Client: Which surface does the binder cover? The target is an HTH tetR-type domain-containing protein from Pseudomonadota, possibly a single domain of it.

Target sequence: MTESTSPRSVGRPRKEDTTPNVLDVVRKLVRERGYEAVSVNLVASEAGVAKQTLYRRWPGKAEIVLDAFLESASKADGLVYTGLEATLTKYLRGLFRHLEADGPAIRNLIASAQADADFLERFTNRFVEPRAGHLRAILHSALEAGDLPPHSDLNVLTDMVHGAFWYRLLTGKALDSAYAAALAKQVSVAVTA

Starting minibinder sequence: MIKLSKEFWDEFIEKAKKAEKKEEIEAYYKISKKLQKELNGKDIYASYSLGFIYGKLQEIEKK

Structure prediction before any mutation:
């Protein structure tokens, strides 16, 4: 008796075909129920996959959830530096578009991180720090181009720029294209004038 | 233009995170700048690592 006589078992799609479905389910579950109500079992049930399929790719629910909300960031190319204001505007517009689409869910993840030290560490390392590093690299390019004062503290500048968007996200204010351009302009004026 | 694996970047960033001496952090910074230049600014992981390492360097230089 052959174990693989079924057409389904030969050449069938694997992980790549199910990953978008799982991440979409996870985004929906977080939006509807919040991070803390989501479990690997619930994700598996709602996505129609075996729990083992999930554990092959993700150690636990934190990684699944963070990948669901980091997907667009991990696909971004680096930005070519074309001047401080221009490059910041492109960066912030991309960031704001991503955050606006998932604002309520991201606010929930931030709240969950405050109550869970392990999740806070994972959130910081997978979501916060990559974005901070990217912005800091843009500011580093500005330093090398002479578009910032030579002693500019890039850690503080990163906090100032990202702090503005965290403030608006947390307080429910718009993160739109016009604000992104205005923020980039104001930062550029403040550091060069 | 060279293309580096995710495994390379994960290891590079992990080692840079563990660096504590100024001289070691400076060495990672020089490598990260060279990689950013060779990759023509288009590799997001090169940007992440450069930004992280430079931020680290600025902090240790304050002390």
């Amino acid at each position: 008796m052959t174990e693989s006589t079924s057409p389904r078992s030969v050449g069938r799609p694997r992980k790549e075909d199910t990953t978008p479905n799982v991440l979409d389910v996870v985004r929906k579950l977080v939006r509807e129920r919040g991070y803390e109500a989501v479990s690997v079992n619930l994700v598996a049930s709602e996505a129609g996959v075996a729990k083992q399929t999930l554990y092959r790719r993700w150690p636990g629910k934190a990684e699944i959830v963070l990948d669901a909300f980091l997907e667009s960031a991990s696909k971004a190319d680096g930005l070519v530096y074309t001047g401080l204001e221009a490059t910041l505007t492109k960066y912030l517009r991309g960031l704001f578009r991503h955050l606006e689409a998932d604002g309520p869910a991201i606010r929930n993840l931030i709240a969950s991180a405050q109550a869970d030290a392990d999740f806070l560490e994972r959130f910081t390392n997978r979501f916060v720090e990559p974005r901070a590093g990217h912005l800091r690299a843009i500011l580093h390019s500005a330093l090398e181009a002479g578009d910032l004062p030579p002693h500019s503290d890039l850690n503080v500048l990163t906090d100032m720029v990202h702090g503005a968007f965290w403030y608006r996200l947390l307080t429910g204010k718009a993160l739109d294209s016009a604000y992104a351009a205005a923020l980039a302009k104001q930062v550029s004026v403040a550091v060069t004038a | 233009m060279i293309k580096l694996s995710k495994e390379f970047w994960d290891e590079f960033i992990e080692k840079a995170k563990k660096a504590e001496k100024k001289e070691e952090i400076e060495a990672y910074y020089k490598i990260s700048k060279k990689l950013q230049k060779e990759l023509n600014g288009k590799d997001i992981y090169a940007s992440y690592s450069l930004g992280f390492i430079y931020g680290k360097l600025q902090e240790i230089e304050k002390k």

Consultant: It covers the target's helical face from Glu129 to Glu144, the loop around Gly78, and the stretch from Ser152 to Asn155. The binder's third helix supplies most contacts, helped by its second helix and the loop between them. Every structure and binding effect I describe is computed, not measured.

Client: The starting design is the reference until a variant beats it. What affinity change is expected for Ser47Gly?

Consultant: A predicted decrease. Ser47, in the binder's third helix, only grazes the target's Gly78, Gly133, His134 and Ala137, yet the glycine variant cannot be placed reliably. Glycine's flexibility may weaken the helix.

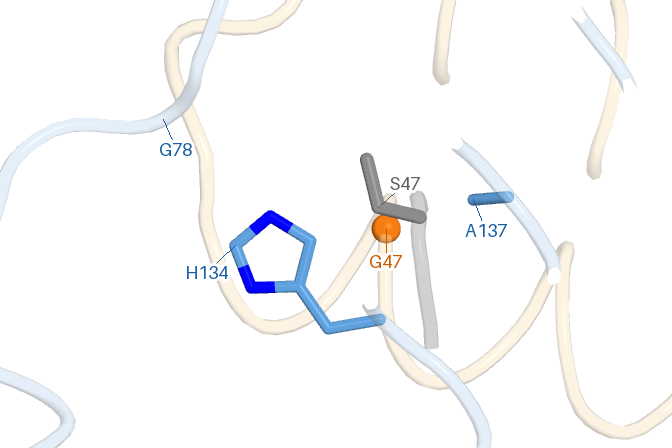
Ser47Gly beside the target's Gly78, His134 and Ala137, with the old side chain gray, the new residue orange and target residues blue. Dashes in these pictures mark polar contacts in a single prediction; the discussion ignores those that don't recur across predictions.

Client: Is Tyr48Gln likely to gain or lose affinity?

Consultant: Likely to gain a great deal, and it becomes the reference. Both residues rest against the target's Pro130 from the third helix, so the contacts don't explain the gain. A slimmer, flexible side chain may fit there more easily than a ring.

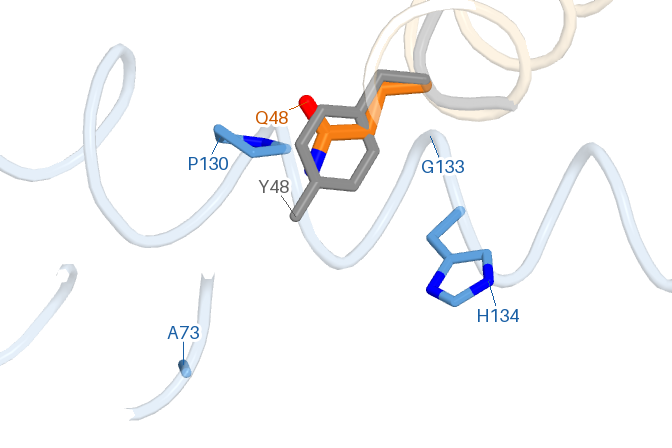
Tyr48Gln with the target's Ala73, Pro130, Gly133 and His134.

Client: True or false: Ser47Ala + Phe52Arg + Gln58Glu would outperform the reference.

Consultant: False, it is predicted to bind far worse, with no dependable placement. In the reference, third-helix Phe52 skims the target's Glu129, Gly133 and Arg136, while Gln58 hydrogen-bonds to the backbone of Ser152 and Leu154. Arginine and glutamate add charges at both sites, but no single mutation can be blamed.

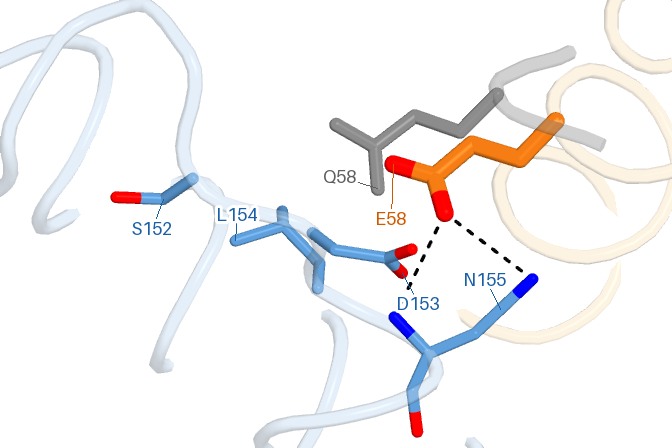
Gln58Glu with the target's Ser152, Asp153, Leu154 and Asn155.

Client: What should I expect from Tyr29Leu + Lys33Leu + Phe52Val?

Consultant: A large predicted decrease, and an uncertain binding position. From the second helix, Tyr29 hydrogen-bonds to the target's His140, and Lys33 leans on that histidine while forming a salt bridge with Glu144. Leucines cannot make those polar bonds, which may matter, though position 52 also loses its ring.

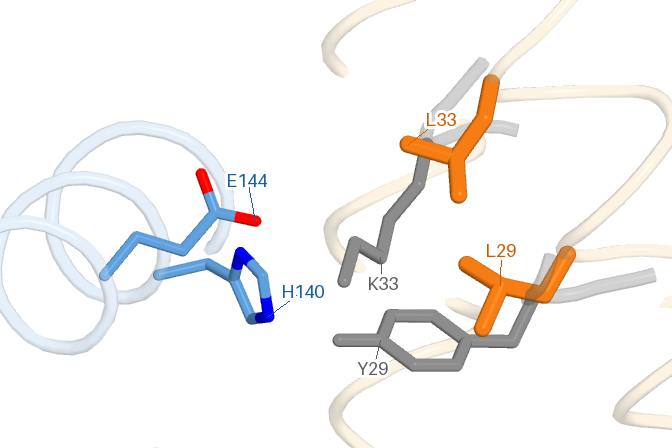
Lys33Leu and Tyr29Leu with the target's His140 and Glu144.

Client: Does Gly41Gln + Tyr54Phe + Glu59Ser look like a gain or a loss?

Consultant: A heavy loss is likely, although much survives. In the third helix, Phe54 keeps tyrosine's contacts with the target's His140, Leu143 and Leu154, and Ser59 still hydrogen-bonds to Asn155. Loop position 41 loses its light touch on Gly78 and Leu79; the binder's Ile44 leaves Asp77, while Gln48 gains Gly133. The loop may need glycine's flexibility, but the missing tyrosine hydroxyl could also count.

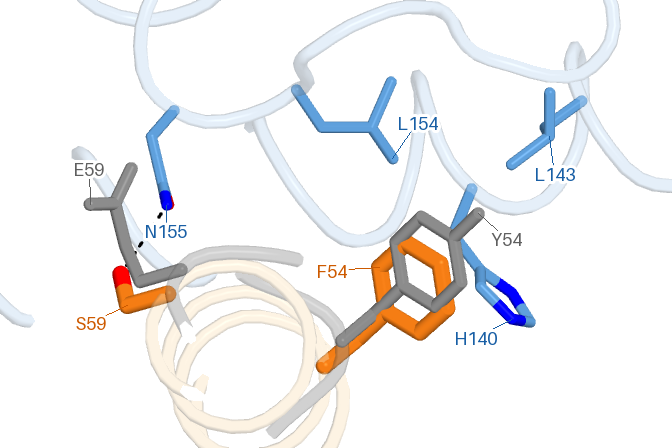
Tyr54Phe and Glu59Ser with the target's His140, Leu143, Leu154 and Asn155.

Client: Would Ser47Gly + Leu50Lys + Phe52Leu beat the reference?

Consultant: No, it is expected to fall far short, and the model settles on no clear complex. Third-helix Leu50 lies against the target's His140, where lysine may pay a price for burying its charge. Ser47Gly is already unfavorable in the starting design, so lysine need not be the cause.

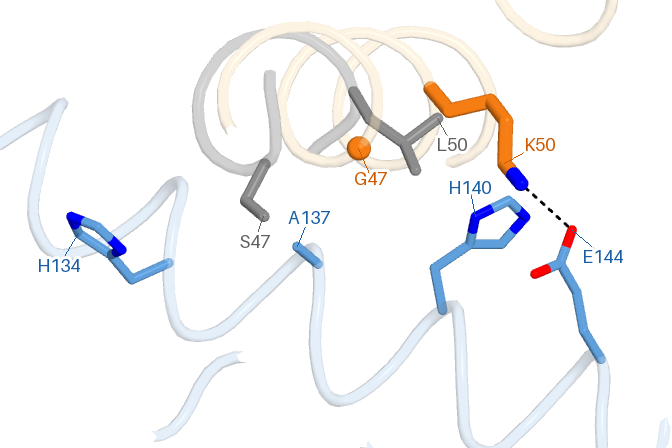
Leu50Lys and Ser47Gly with the target's His134, Ala137, His140 and Glu144.

Client: How is affinity expected to move with Ile44Thr + Leu50Phe + Glu59Lys?

Consultant: Down, by prediction. Early in the third helix, Thr44 trades isoleucine's packing against the target's Asp77 and His134 for a hydrogen bond to Ala76's backbone. Lys59 loses the bond to Asn155. Phe50 adds Ala137 and the binder's Tyr45 reaches Ser74, but Tyr29 and Lys33 stop nestling against His140. The new contacts apparently fail to repay the losses.

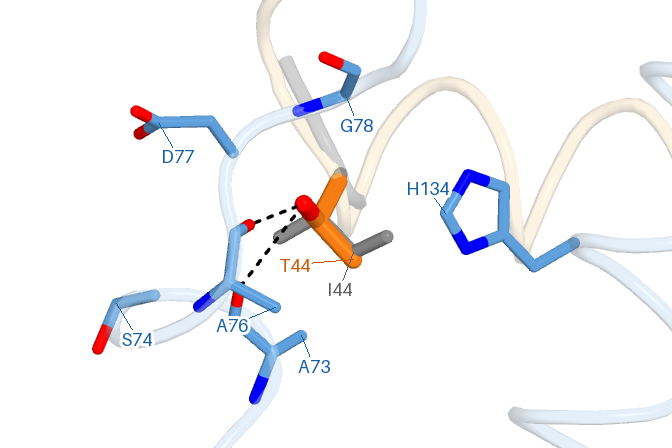
Ile44Thr with the target's Ala76, Asp77, Gly78 and His134.

Client: How do you assess Asn40Val + Ile44Leu + Tyr54Met?

Consultant: Likely to lose substantial affinity, with no trustworthy docking position. Asn40, in the binder's loop, only brushes the target's Val80. Leucine reshapes the side chain against Asp77 and His134, and methionine removes the ring against His140, Leu143 and Leu154. Staying hydrophobic may not be enough without the same shape.

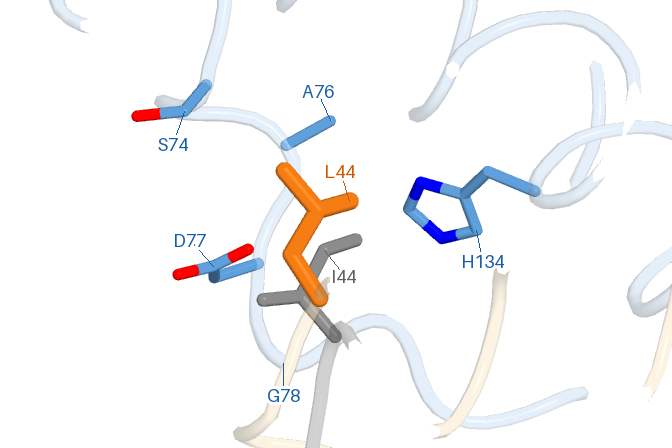
Ile44Leu with the target's Asp77, Gly78 and His134.

Client: True or false: Lys17Leu + Ser47Ala + Gln48Glu would bind better than the reference.

Consultant: False, it is predicted to underperform. First-helix position 17 loses its faint contact with the target's Asn125. Ala47 grazes the same residues as serine, and Glu48 keeps Pro130 while adding His134. These contacts offer no clear explanation, though both charge changes make the binder more negative.

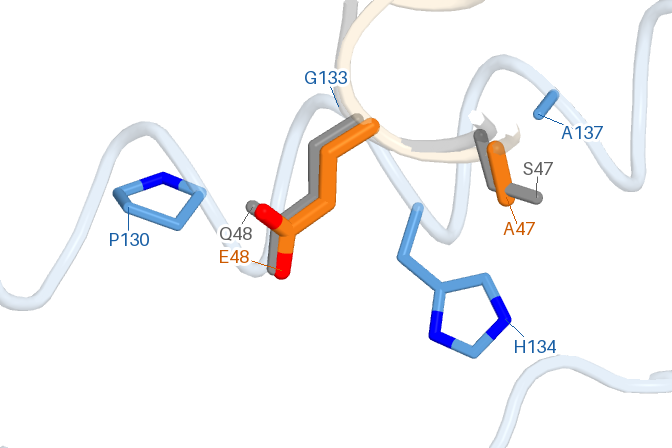
Gln48Glu and Ser47Ala with the target's Pro130, Gly133, His134 and Ala137.

Client: What change is expected for Lys42Tyr + Tyr54Ile + Lys62Trp?

Consultant: A steep computed decrease. In the loop, Tyr42 lies against the target's Leu79 and Val80 but loses the backbone hydrogen bond to Gly78. Ile54 keeps His140 and gains Arg136, giving up Leu143 and Leu154. At the third helix's end, Trp62 touches Asp153 without lysine's salt bridge. The binder's Ser47 gains a bond to His134, while Lys33 slips off His140. Nonpolar bulk seems a poor substitute for the lost interactions.

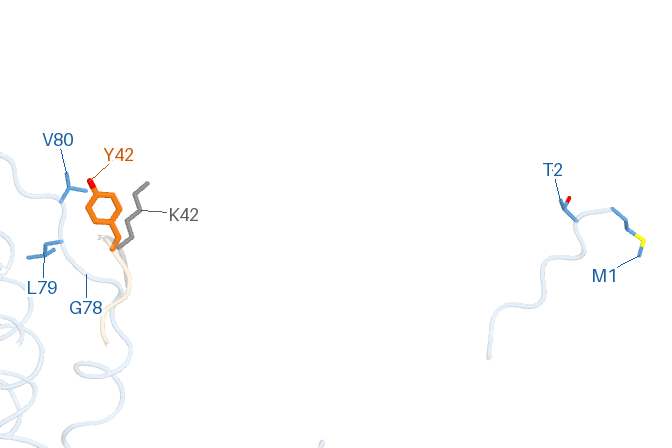
Lys42Tyr with the target's Gly78, Leu79 and Val80.

Client: Is Gly41Leu + Tyr54Ser + Glu59Leu likely to gain or lose?

Consultant: Likely to lose badly, and where it would sit is unclear. Leucine may crowd the loop beside the target's Leu79, serine is too short to replace the ring at 54, and Leu59's side chain cannot hydrogen-bond to Asn155. Any of these could contribute.

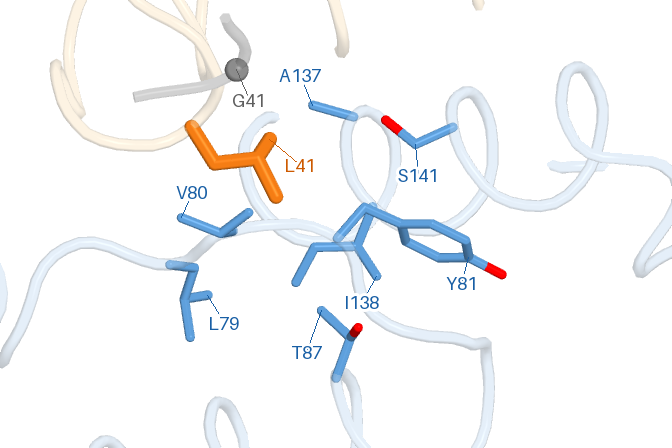
Gly41Leu with the target's Leu79, Val80, Ala137 and Ile138.

Client: Would Phe52Glu outperform the reference?

Consultant: No, its predicted binding is weaker. Phenylalanine only skims the target here, whereas glutamate puts a negative charge near the target's Glu129. Repulsion is a plausible cause, as is losing the ring.

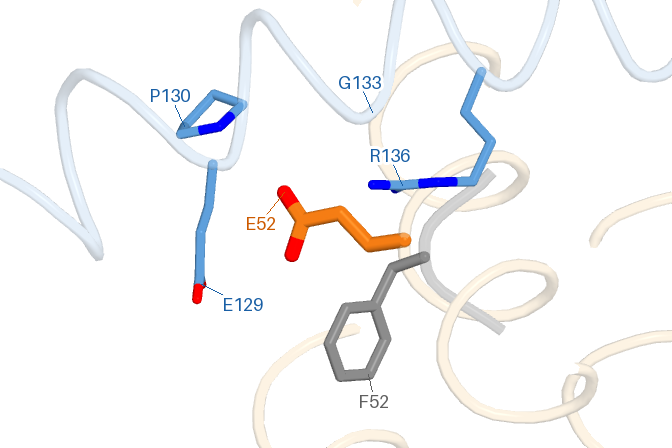
Phe52Glu with the target's Glu129, Pro130, Gly133 and Arg136.

Client: What is the affinity forecast for Asn40Trp + Gln58Tyr + Glu59Ser?

Consultant: A decrease. Trp40 still only brushes the target's Val80, and Ser59 keeps the bond to Asn155. Tyr58 rests on Asp153 but gives up glutamine's bonds to the backbone of Ser152 and Leu154, while the binder's Tyr54 loses Leu143. That exposed backbone probably suits a flexible hydrogen-bonding partner better.

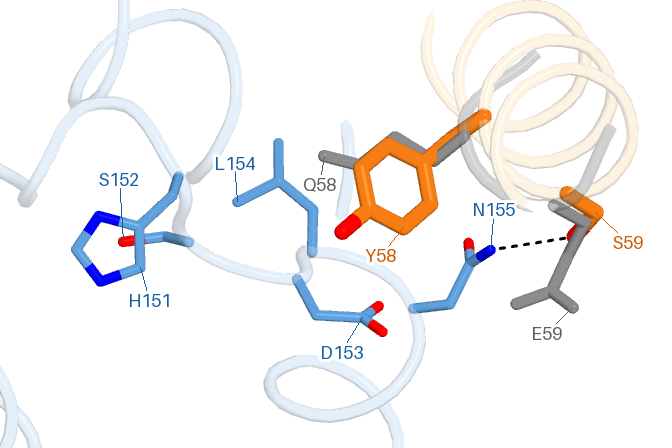
Gln58Tyr and Glu59Ser with the target's Ser152, Asp153, Leu154 and Asn155.

Client: Gain or loss for Ile44Glu + Gly51Asp + Glu59Tyr?

Consultant: A large predicted loss, with no convincing arrangement on the target. Gly51, midway along the third helix, hydrogen-bonds through its backbone to the target's Arg136, an approach that may leave no room for aspartate. Glu44 also puts a charge where isoleucine meets Asp77, and Tyr59 adds bulk by Asn155.

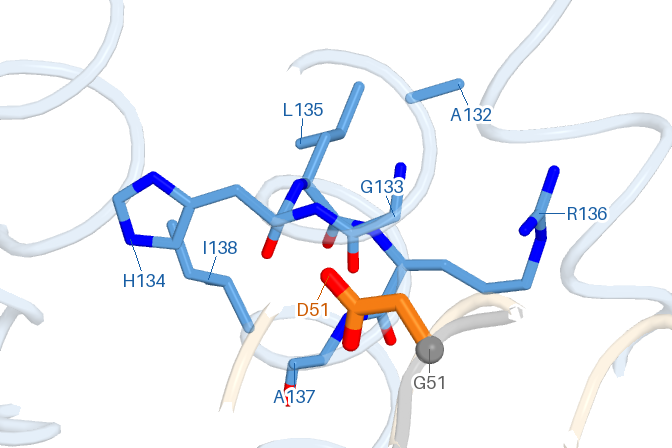
Gly51Asp, laid onto the reference's pose, with the target's Gly133, Arg136 and Ala137.

Client: True or false: Phe52Leu + Tyr54Arg + Gln58Leu would improve on the reference.

Consultant: False, it is expected to do far worse, and its placement is unresolved. Arginine brings charge to the target's Leu143 and Leu154 patch, Leu58's side chain cannot bond to the target backbone, and position 52 loses its ring. Their separate costs are unknown.

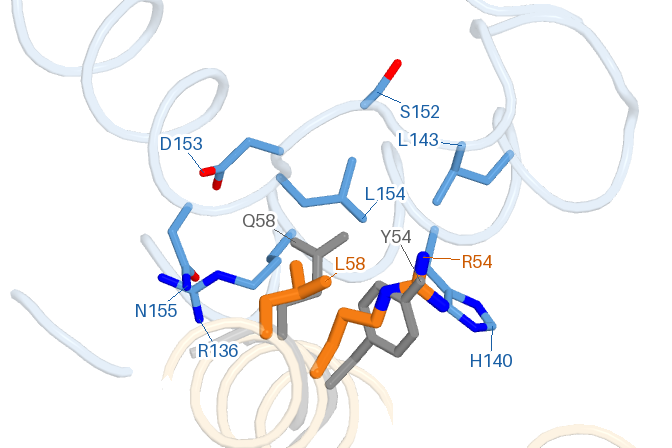
Gln58Leu and Tyr54Arg, laid onto the reference's pose, with the target's His140, Leu143, Ser152 and Leu154.

Client: What affinity change would Lys17Val bring?

Consultant: A predicted decrease. Lysine just reaches the target's Asn125, and valine makes no lasting contact. So faint a contact explains little; the lost positive charge or valine's poor fit in helices may matter.

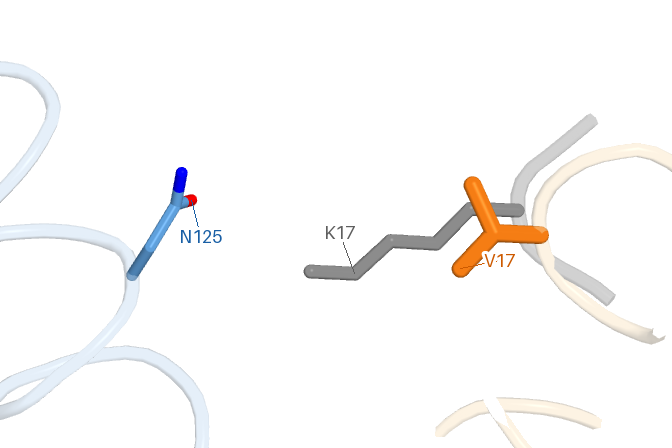
Lys17Val with the target's Asn125.

Client: Is Glu14Ser + Ala27Lys + Gln58Glu likely to gain or lose affinity?

Consultant: Likely to gain, and it becomes the reference. Positions 14 and 27, in the first and second helices, make no lasting target contact before or after. Glu58 gives up the bond to the target's Ser152, keeps Leu154, and hydrogen-bonds to Asn155, including its backbone. These bonds may offset its closeness to negative Asp153, which the binder's Glu59 no longer approaches. Tyr54 loses Leu143. Gln58Glu also appears in an earlier losing combination, so it cannot take the credit alone.

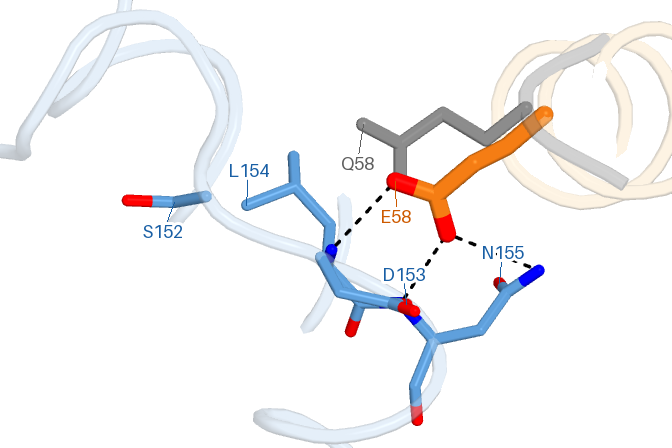
Gln58Glu with the target's Ser152, Asp153, Leu154 and Asn155.

Client: Which design is best overall?

Consultant: The one carrying Glu14Ser + Ala27Lys + Tyr48Gln + Gln58Glu. It is predicted to bind far better than the start, with a confidently modelled interface.

Final sequence: MIKLSKEFWDEFISKAKKAEKKEEIEKYYKISKKLQKELNGKDIYASQSLGFIYGKLEEIEKK

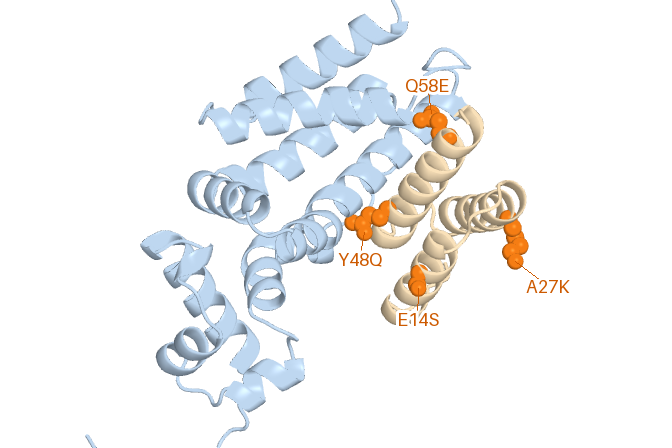
The whole final complex, with the target pale blue, the binder pale orange and side chains that differ from the start as orange spheres.

Client: So what does this target want from a binder?

Consultant: The predictions favor a closely fitted third helix. Glutamine beats tyrosine at binder position 48, by the target's Pro130, the only gain traced to a single mutation. Keep Ile44 against Asp77 and His134, Phe52 by Glu129, and Tyr54 against His140 and Leu154. Gly51 and Gly55 let the backbone bond to Arg136 and Asn155.

Around that core, they favor hydrogen-bonding side chains at binder positions 58 and 59 for the target's Leu154 backbone and Asn155, with Lys62 pairing with Asp153. Tyr29 and Lys33 hold His140, while Gly41 and Lys42 make backbone bonds to Leu79 and Gly78.

They disfavor glycine at 47, glutamate at 52 and valine at 17, each tested alone. Replacing Gly41, Ile44, Gly51 or Tyr54, or swapping polar bonds for hydrophobic bulk, also fares poorly, though that evidence comes only from combined mutations.